Scientist: The target is a plasmid stabilization protein from Opitutae, possibly a single domain of it: MPVELRLSKRFLKSLQKLSDEEHARVEDALIRLQKIWGAPHQHTGLSIRRLHSGYFECRAGLDLRIVYRISLDGLEIVLAGNHDDVRRLLRNE

The starting nanobody, numbered sequentially along its chain, is: QVQLVESGGGLVQAGGSLRLSCAASGSISSASRAGWYRQAPGKQRELVAAISIVGRIKYADSVKGRFTLSRDNAKNTVYLQMNSLKPEDTAVYYCNVLGAYDYWGQGTQVTVSS

In silico complex, binder last:
Amino acid sequence: MPVELRLSKRFLKSLQKLSDEEHARVEDALIRLQKIWGAPHQHTGLSIRRLHSGYFECRAGLDLRIVYRISLDGLEIVLAGNHDDVRRLLRNE
Amino acid sequence: QVQLVESGGGLVQAGGSLRLSCAASGSISSASRAGWYRQAPGKQRELVAAISIVGRIKYADSVKGRFTLSRDNAKNTVYLQMNSLKPEDTAVYYCNVLGAYDYWGQGTQVTVSS
Repeated sequence: MPVELRLSKRFLKSLQKLSDEEHARVEDALIRLQKIWGAPHQHTGLSIRRLHSGYFECRAGLDLRIVYRISLDGLEIVLAGNHDDVRRLLRNE
Repeated sequence: QVQLVESGGGLVQAGGSLRLSCAASGSISSASRAGWYRQAPGKQRELVAAISIVGRIKYADSVKGRFTLSRDNAKNTVYLQMNSLKPEDTAVYYCNVLGAYDYWGQGTQVTVSS
């Protein structure tokens, strides 16, 4: 079954400061994240890691990351940003 | 399995308008890229217009200002309003939805006579 991908308001706001190229990289990573959910042995290129407070992170580029949470039926996408943006998110949680 | 069904193509005179619709036969995540591509005989398939996962719309330079893409997620339908049509817009138009899976329609012919 295909994974549900929910885009939070915080995530949508975080996209506003990204360039067109960065936006495209985030979209490609989200498409790839959806595809590998049903095939977990295919994690190549996303560099998924667990963060504290129940968050996960995957890479969308050298300095660009996507933070998400896993739910029963899918993923909630919380933020797209750099190291500092992720650190700020985790500090407030 | 989801199928995409295009409609709204046909023969139209230059300067005329057509509205293409692409309806999905099943449930598709709203977090998917959707749009239209076209292919004229002897040419490679090219992007016409696409709406990103987050709602940003990109148009080919050749159609900007004339074509308008919209998406109704509640109806699982993508629309392409084509105004001020030119003979060079003649092509088979394909709907595409990309997310967990890559879906393509069978195509609808648009023919613009001079």

Colleague: All structures and binding effects here are computed predictions, not measurements.

Scientist: What does G99->L/Y101->N do in the nanobody's CDR3?

Colleague: It is predicted to be harmful. Originally, G99's backbone hydrogen-bonds to target K35, and Y101 rests against target P2. The mutant has no reliable pose, so I can't tell which swap matters.

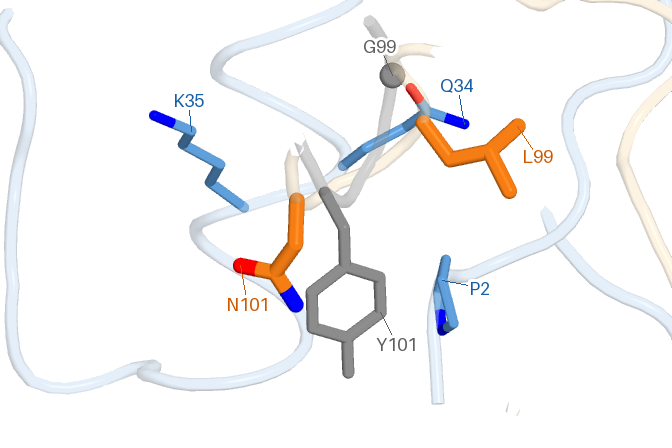
G99->L/Y101->N near target P2, Q34 and K35, with old side chains gray, new ones orange and target residues blue. Throughout, dashed lines are the polar contacts of just the one model drawn; the description keeps to bonds found in a majority of the models.

Scientist: What about A31->W/A100->L, in CDR1 and CDR3?

Colleague: The modelled interaction gets much weaker. A31 lay against target L5, its backbone bonded to target Q34, which A100 also touched. Larger side chains may not fit there, though the pose is too uncertain to say.

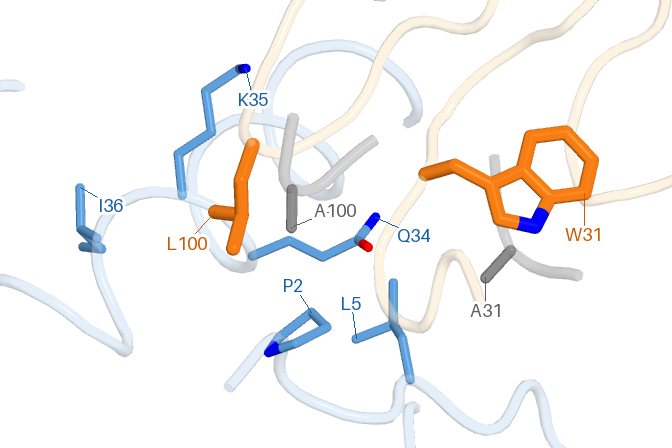
A31->W/A100->L overlaid on the earlier pose, near target L5 and Q34.

Scientist: And S52->T in CDR2?

Colleague: It is predicted to be harmless. Serine only grazed target H23 and E27. Threonine, with its extra methyl, settles against E27, but without clear benefit.

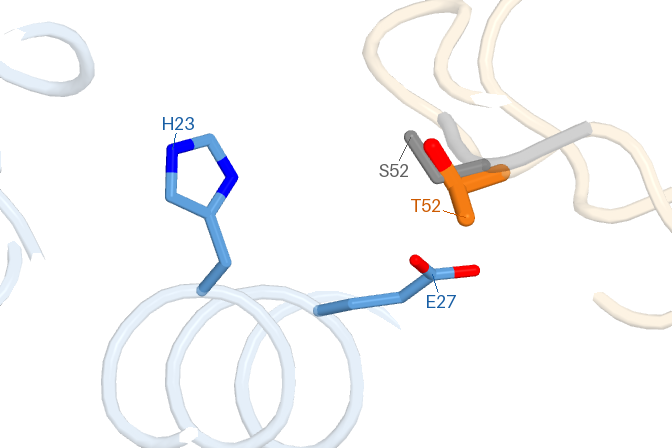
S52->T beside target H23 and E27.

Scientist: Next door, I53->F?

Colleague: Predicted binding hardly changes. The ring keeps the packing and backbone hydrogen bond with target E27 and reaches hydrophobic L7, L30 and I31. Binder S29 gains a bond to target Q34, but binder R33 and V54 lose packing on target E27 and L15, respectively, perhaps cancelling the gains.

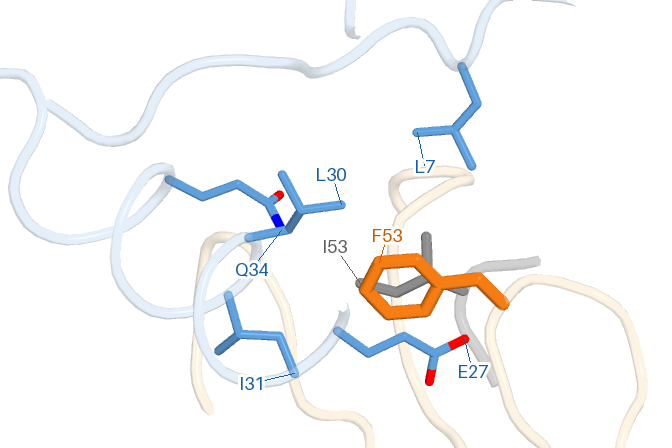
I53->F among target L7, E27, L30 and I31.

Scientist: How does Y101->R fare?

Colleague: It is expected to be neutral. Tyrosine's contact with target P2 goes, and arginine merely brushes target K35, while binder D102 forms a salt bridge with that lysine. The ring seems dispensable.

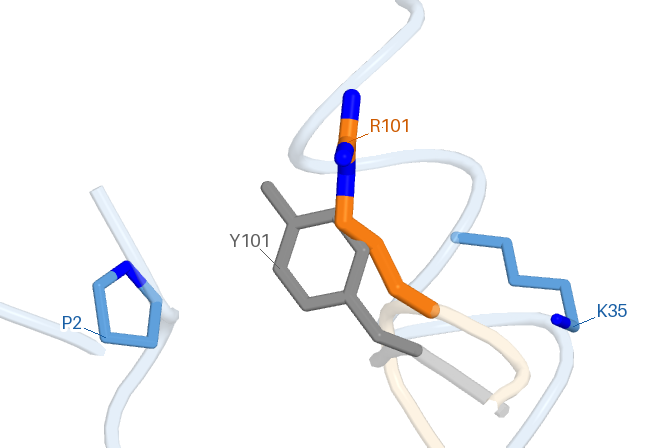
Y101->R with target P2 and K35.

Scientist: Take S52->T/G99->S/Y101->S.

Colleague: That is a poorer predicted binder, with no dependable pose. T52 alone was tolerated, as was another replacement of Y101, so I suspect the loss of G99, whose backbone bonded to target K35.

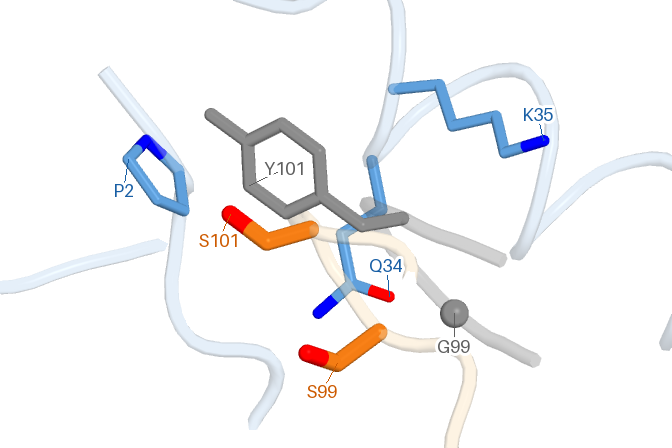
G99->S/Y101->S near target P2, Q34 and K35.

Scientist: And R33->Q/G99->T/Y101->F?

Colleague: This is expected to hurt badly. R33, in CDR1, formed salt bridges with target E27 and D28, which neutral glutamine cannot do. But G99 changes too, and the pose is unresolved, so the blame can't be assigned.

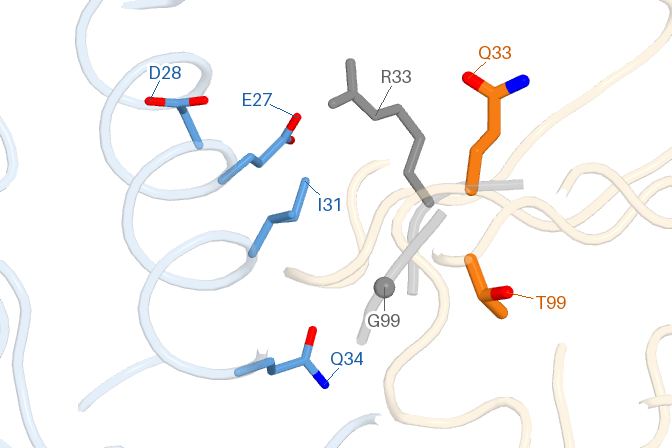
R33->Q/G99->T near target E27, D28, I31 and Q34.

Scientist: What happens with L98->D in CDR3?

Colleague: The modelled interaction gets stronger, making this the running best. Leucine lay against target I31, whereas aspartate forms a salt bridge with target K35. That charge pairing apparently outweighs the hydrophobic contact, and binder A100's lost packing on target Q34.

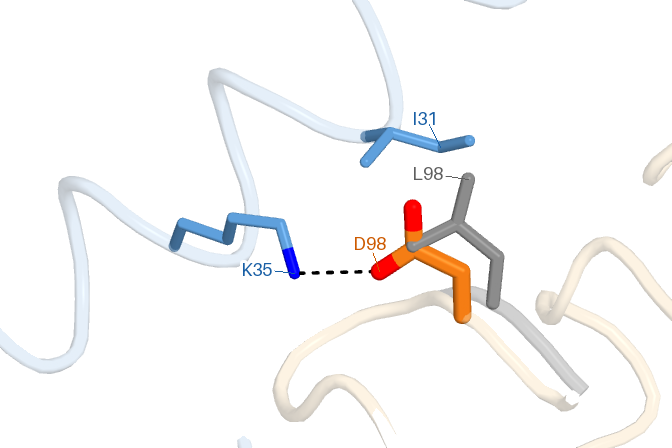
L98->D beside target I31 and K35.

Scientist: From there, S52->L/D98->E/D102->Y?

Colleague: The combination is predicted to be harmful. E98 keeps the bridge to target K35 and touches I31, while L52 packs against target E27. However, Y102 finds no steady partner where aspartate grazed K35, and binder G99 loses its backbone bond to that lysine. Those losses may matter, though other contacts form and no swap is isolated.

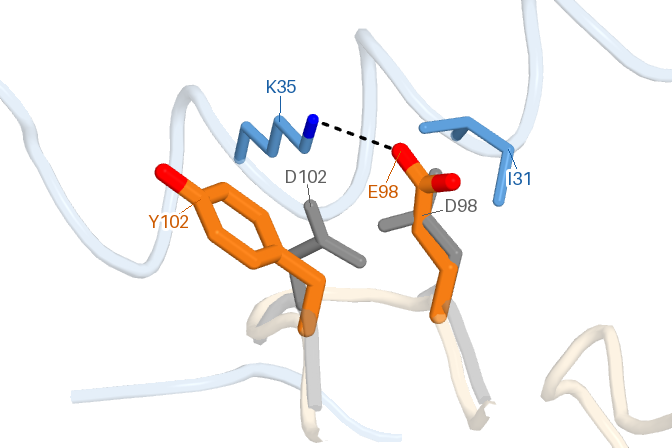
D98->E/D102->Y near target I31 and K35.

Scientist: What of R56->K in CDR2?

Colleague: It is predicted to be harmless. Arginine had a salt bridge with target D20 and a hydrogen bond to target H23. Lysine simply rests against H23, so those polar links seem to contribute little.

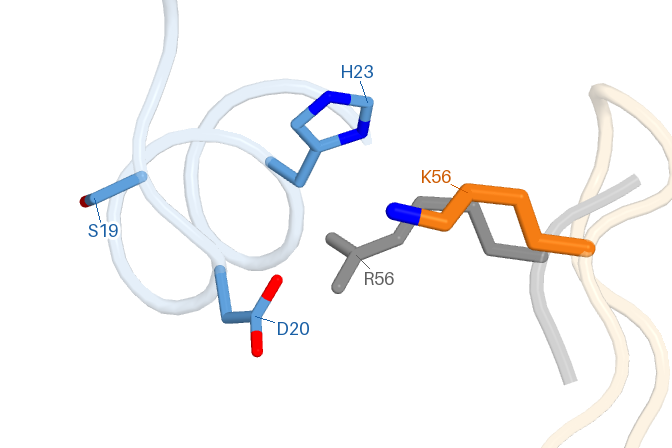
R56->K near target D20 and H23.

Scientist: How about S52->T/V54->Y?

Colleague: This is a better predicted binder, and becomes the running best. Valine touched target L15. Tyrosine packs against target F11, L15 and E27 and hydrogen-bonds to the backbone of H23 and E27. T52 also leans on E27, and binder R33 gains a salt bridge to it. Since T52 alone was neutral earlier, tyrosine plausibly contributes, but it isn't tested separately.

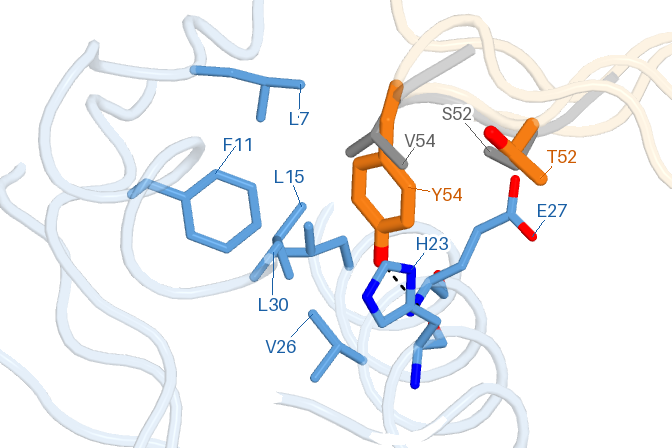
S52->T/V54->Y with target F11, L15, H23 and E27.

Scientist: Then D98->G/G99->D/A100->L?

Colleague: The modelled interaction weakens sharply, and no trustworthy pose emerges. The original residues held target K35 through a salt bridge and a backbone bond, and target Q34 through A100's backbone. Shifting the acid along evidently doesn't compensate in this combination.

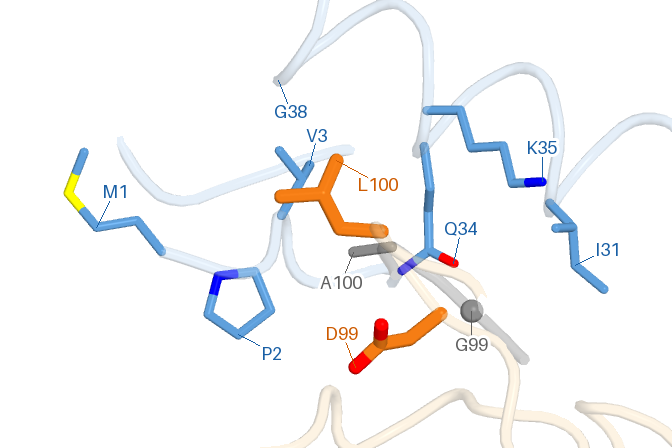
G99->D/A100->L near target P2, Q34, K35 and G38.

Scientist: What does A31->S/Y54->D/A100->T do?

Colleague: It is predicted to be helpful, and is carried forward as the running best. S31 keeps alanine's contacts and adds hydrogen bonds to target E4 and the L5 backbone. T100 keeps the backbone bond to target Q34, adds bonds to Q34 and the V3 backbone, and nestles against P2 and G38. D54 gives up tyrosine's contact with target F11 but hydrogen-bonds to H23, despite sitting near the like-charged E27. The small hydroxyl side chains seem suited to the target's N-terminal stretch, though the swaps share the credit.

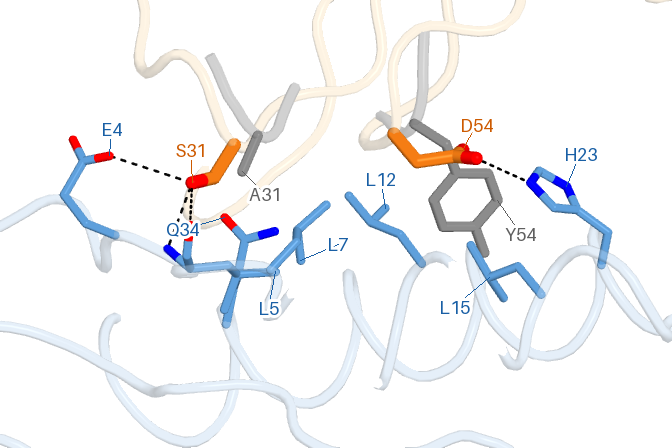
A31->S/Y54->D with target E4, L5, L15, H23 and Q34.

Scientist: And S31->D/T100->L?

Colleague: That is a much poorer predicted binder, with no reliable pose. Aspartate could repel target E4, serine's former partner. Leucine lacks threonine's hydroxyl and may crowd the space by target P2 and G38. Either could be responsible.

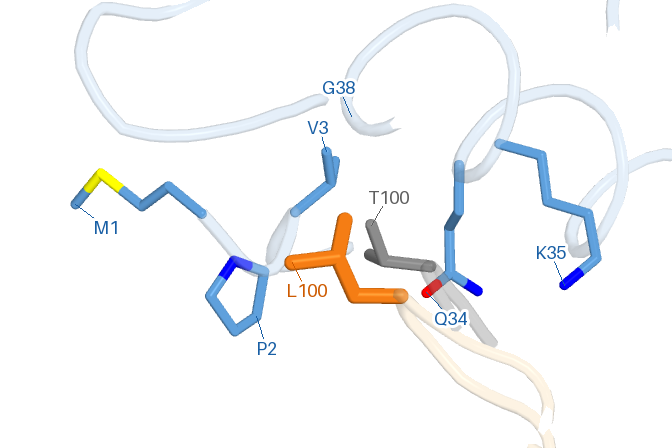
T100->L overlaid on the earlier pose, near target P2, V3, Q34 and G38.

Scientist: What about D98->L/G99->S/T100->A?

Colleague: It is expected to hurt greatly. L98 still touches target I31 but cannot pair with K35, and S99 loses glycine's backbone bond to that lysine. A100 lies against target P2 and Q34 without threonine's hydrogen bonds. Polar contacts vanish all along this stretch of CDR3, which probably explains the drop.

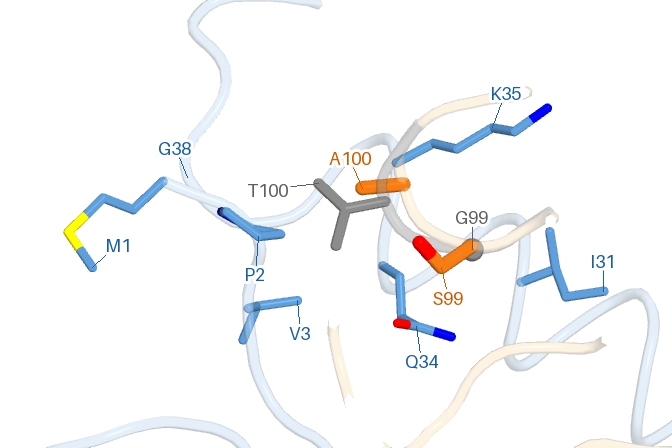
G99->S/T100->A near target P2, V3, Q34 and K35.

Scientist: And T52->S/T100->A?

Colleague: The modelled interaction stays about level. S52 trades packing on target H23 and E27 for a hydrogen bond to E27. A100 loses the bond to target V3 but keeps P2 contact and the backbone bond to Q34. Threonine thus looks optional, which points toward positions 98 and 99 in the previous mutant.

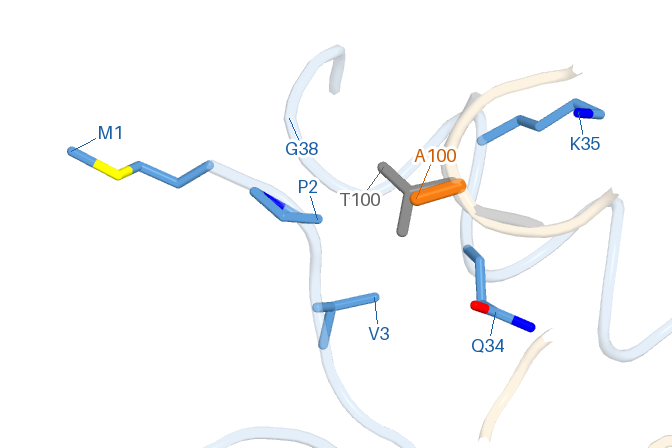
T100->A near target P2, V3, Q34 and G38.

Scientist: What does G99->N do alone?

Colleague: It is predicted to be very harmful. Glycine's backbone bonded to target K35, and with asparagine the pose becomes uncertain. This isolates the position. Perhaps the loop needs a backbone shape that glycine allows, or has no room for a side chain, which would fit every replacement so far.

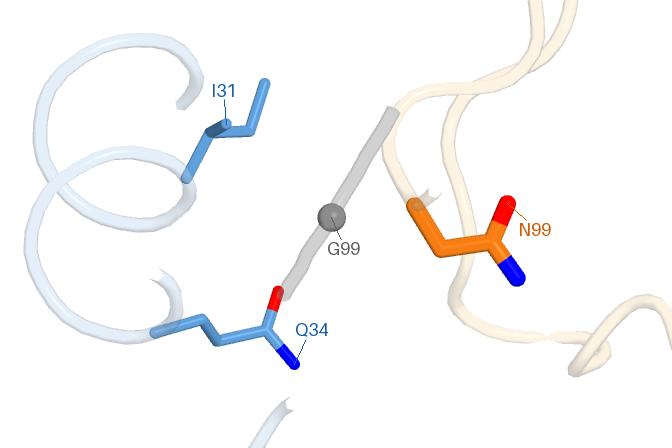
G99->N beside target I31 and Q34.

Scientist: How does D98->K/G99->S/T100->S come out?

Colleague: Predicted binding gets weaker. K98 touches target I31 but puts a positive charge where aspartate paired with K35, and S99 again lacks the backbone bond. S100 keeps only the bond to target V3. New hydrogen bonds from binder S29 and S30 to target V3 and E4 apparently can't make up for this.

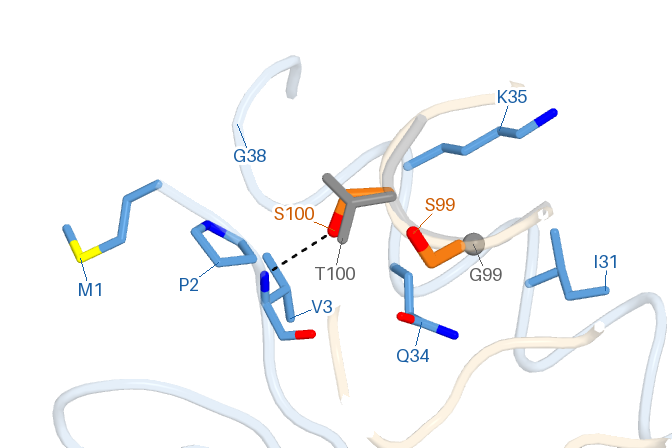
G99->S/T100->S near target V3, Q34 and K35.

Scientist: And D98->Y?

Colleague: It is expected to hurt. Tyrosine packs against target I31 and K35 but loses aspartate's salt bridge. Binder D102 picks up a bridge to K35, seemingly not enough. As with leucine, packing appears a poor substitute for negative charge here.

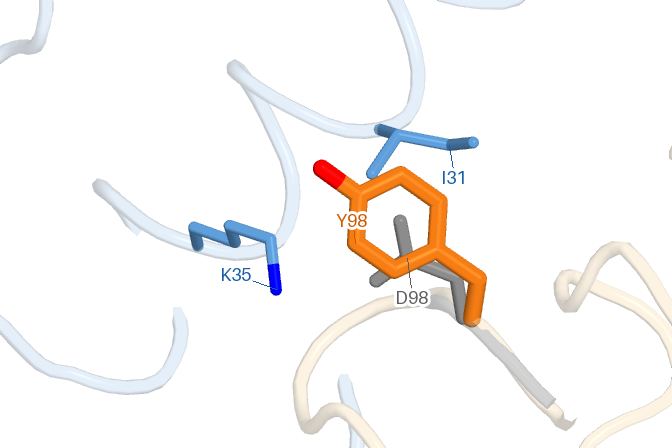
D98->Y beside target I31 and K35.

Scientist: Which design is best overall?

Colleague: The one carrying A31->S/S52->T/V54->D/L98->D/A100->T relative to the start. It is a far better predicted binder, with a confidently modelled interface: QVQLVESGGGLVQAGGSLRLSCAASGSISSSSRAGWYRQAPGKQRELVAAITIDGRIKYADSVKGRFTLSRDNAKNTVYLQMNSLKPEDTAVYYCNVDGTYDYWGQGTQVTVSS

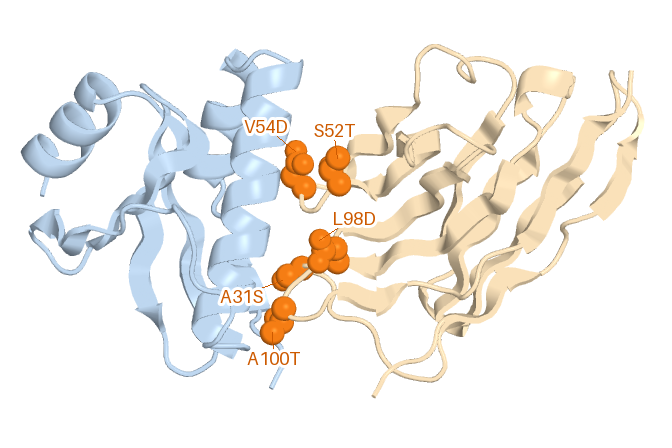
The final complex, target pale blue and binder pale orange, with side chains that differ from the start as orange spheres.

Scientist: So what does this target want from a binder?

Colleague: The predictions most clearly favor aspartate at binder position 98 and glycine at 99, both engaging target K35. Single swaps support each.

They also favor small residues at 31 and 100, facing the target's N-terminal stretch and Q34. Serine and threonine add hydrogen bonds there, although alanine at 100 seems about as good. Binder R33 pairs with target E27 and D28 and looks worth keeping, though it is never changed alone.

CDR2, along the target helix bearing H23 and E27, appears more forgiving. It accepts serine or threonine at 52, isoleucine or phenylalanine at 53, and arginine or lysine at 56. Tyrosine and aspartate at 54 each appear in improved mutants.

Above all, the predictions argue against replacing G99 or removing the negative charge at 98. Leucine at 100, and tryptophan or aspartate at 31, also look risky, though that evidence comes only from combined swaps.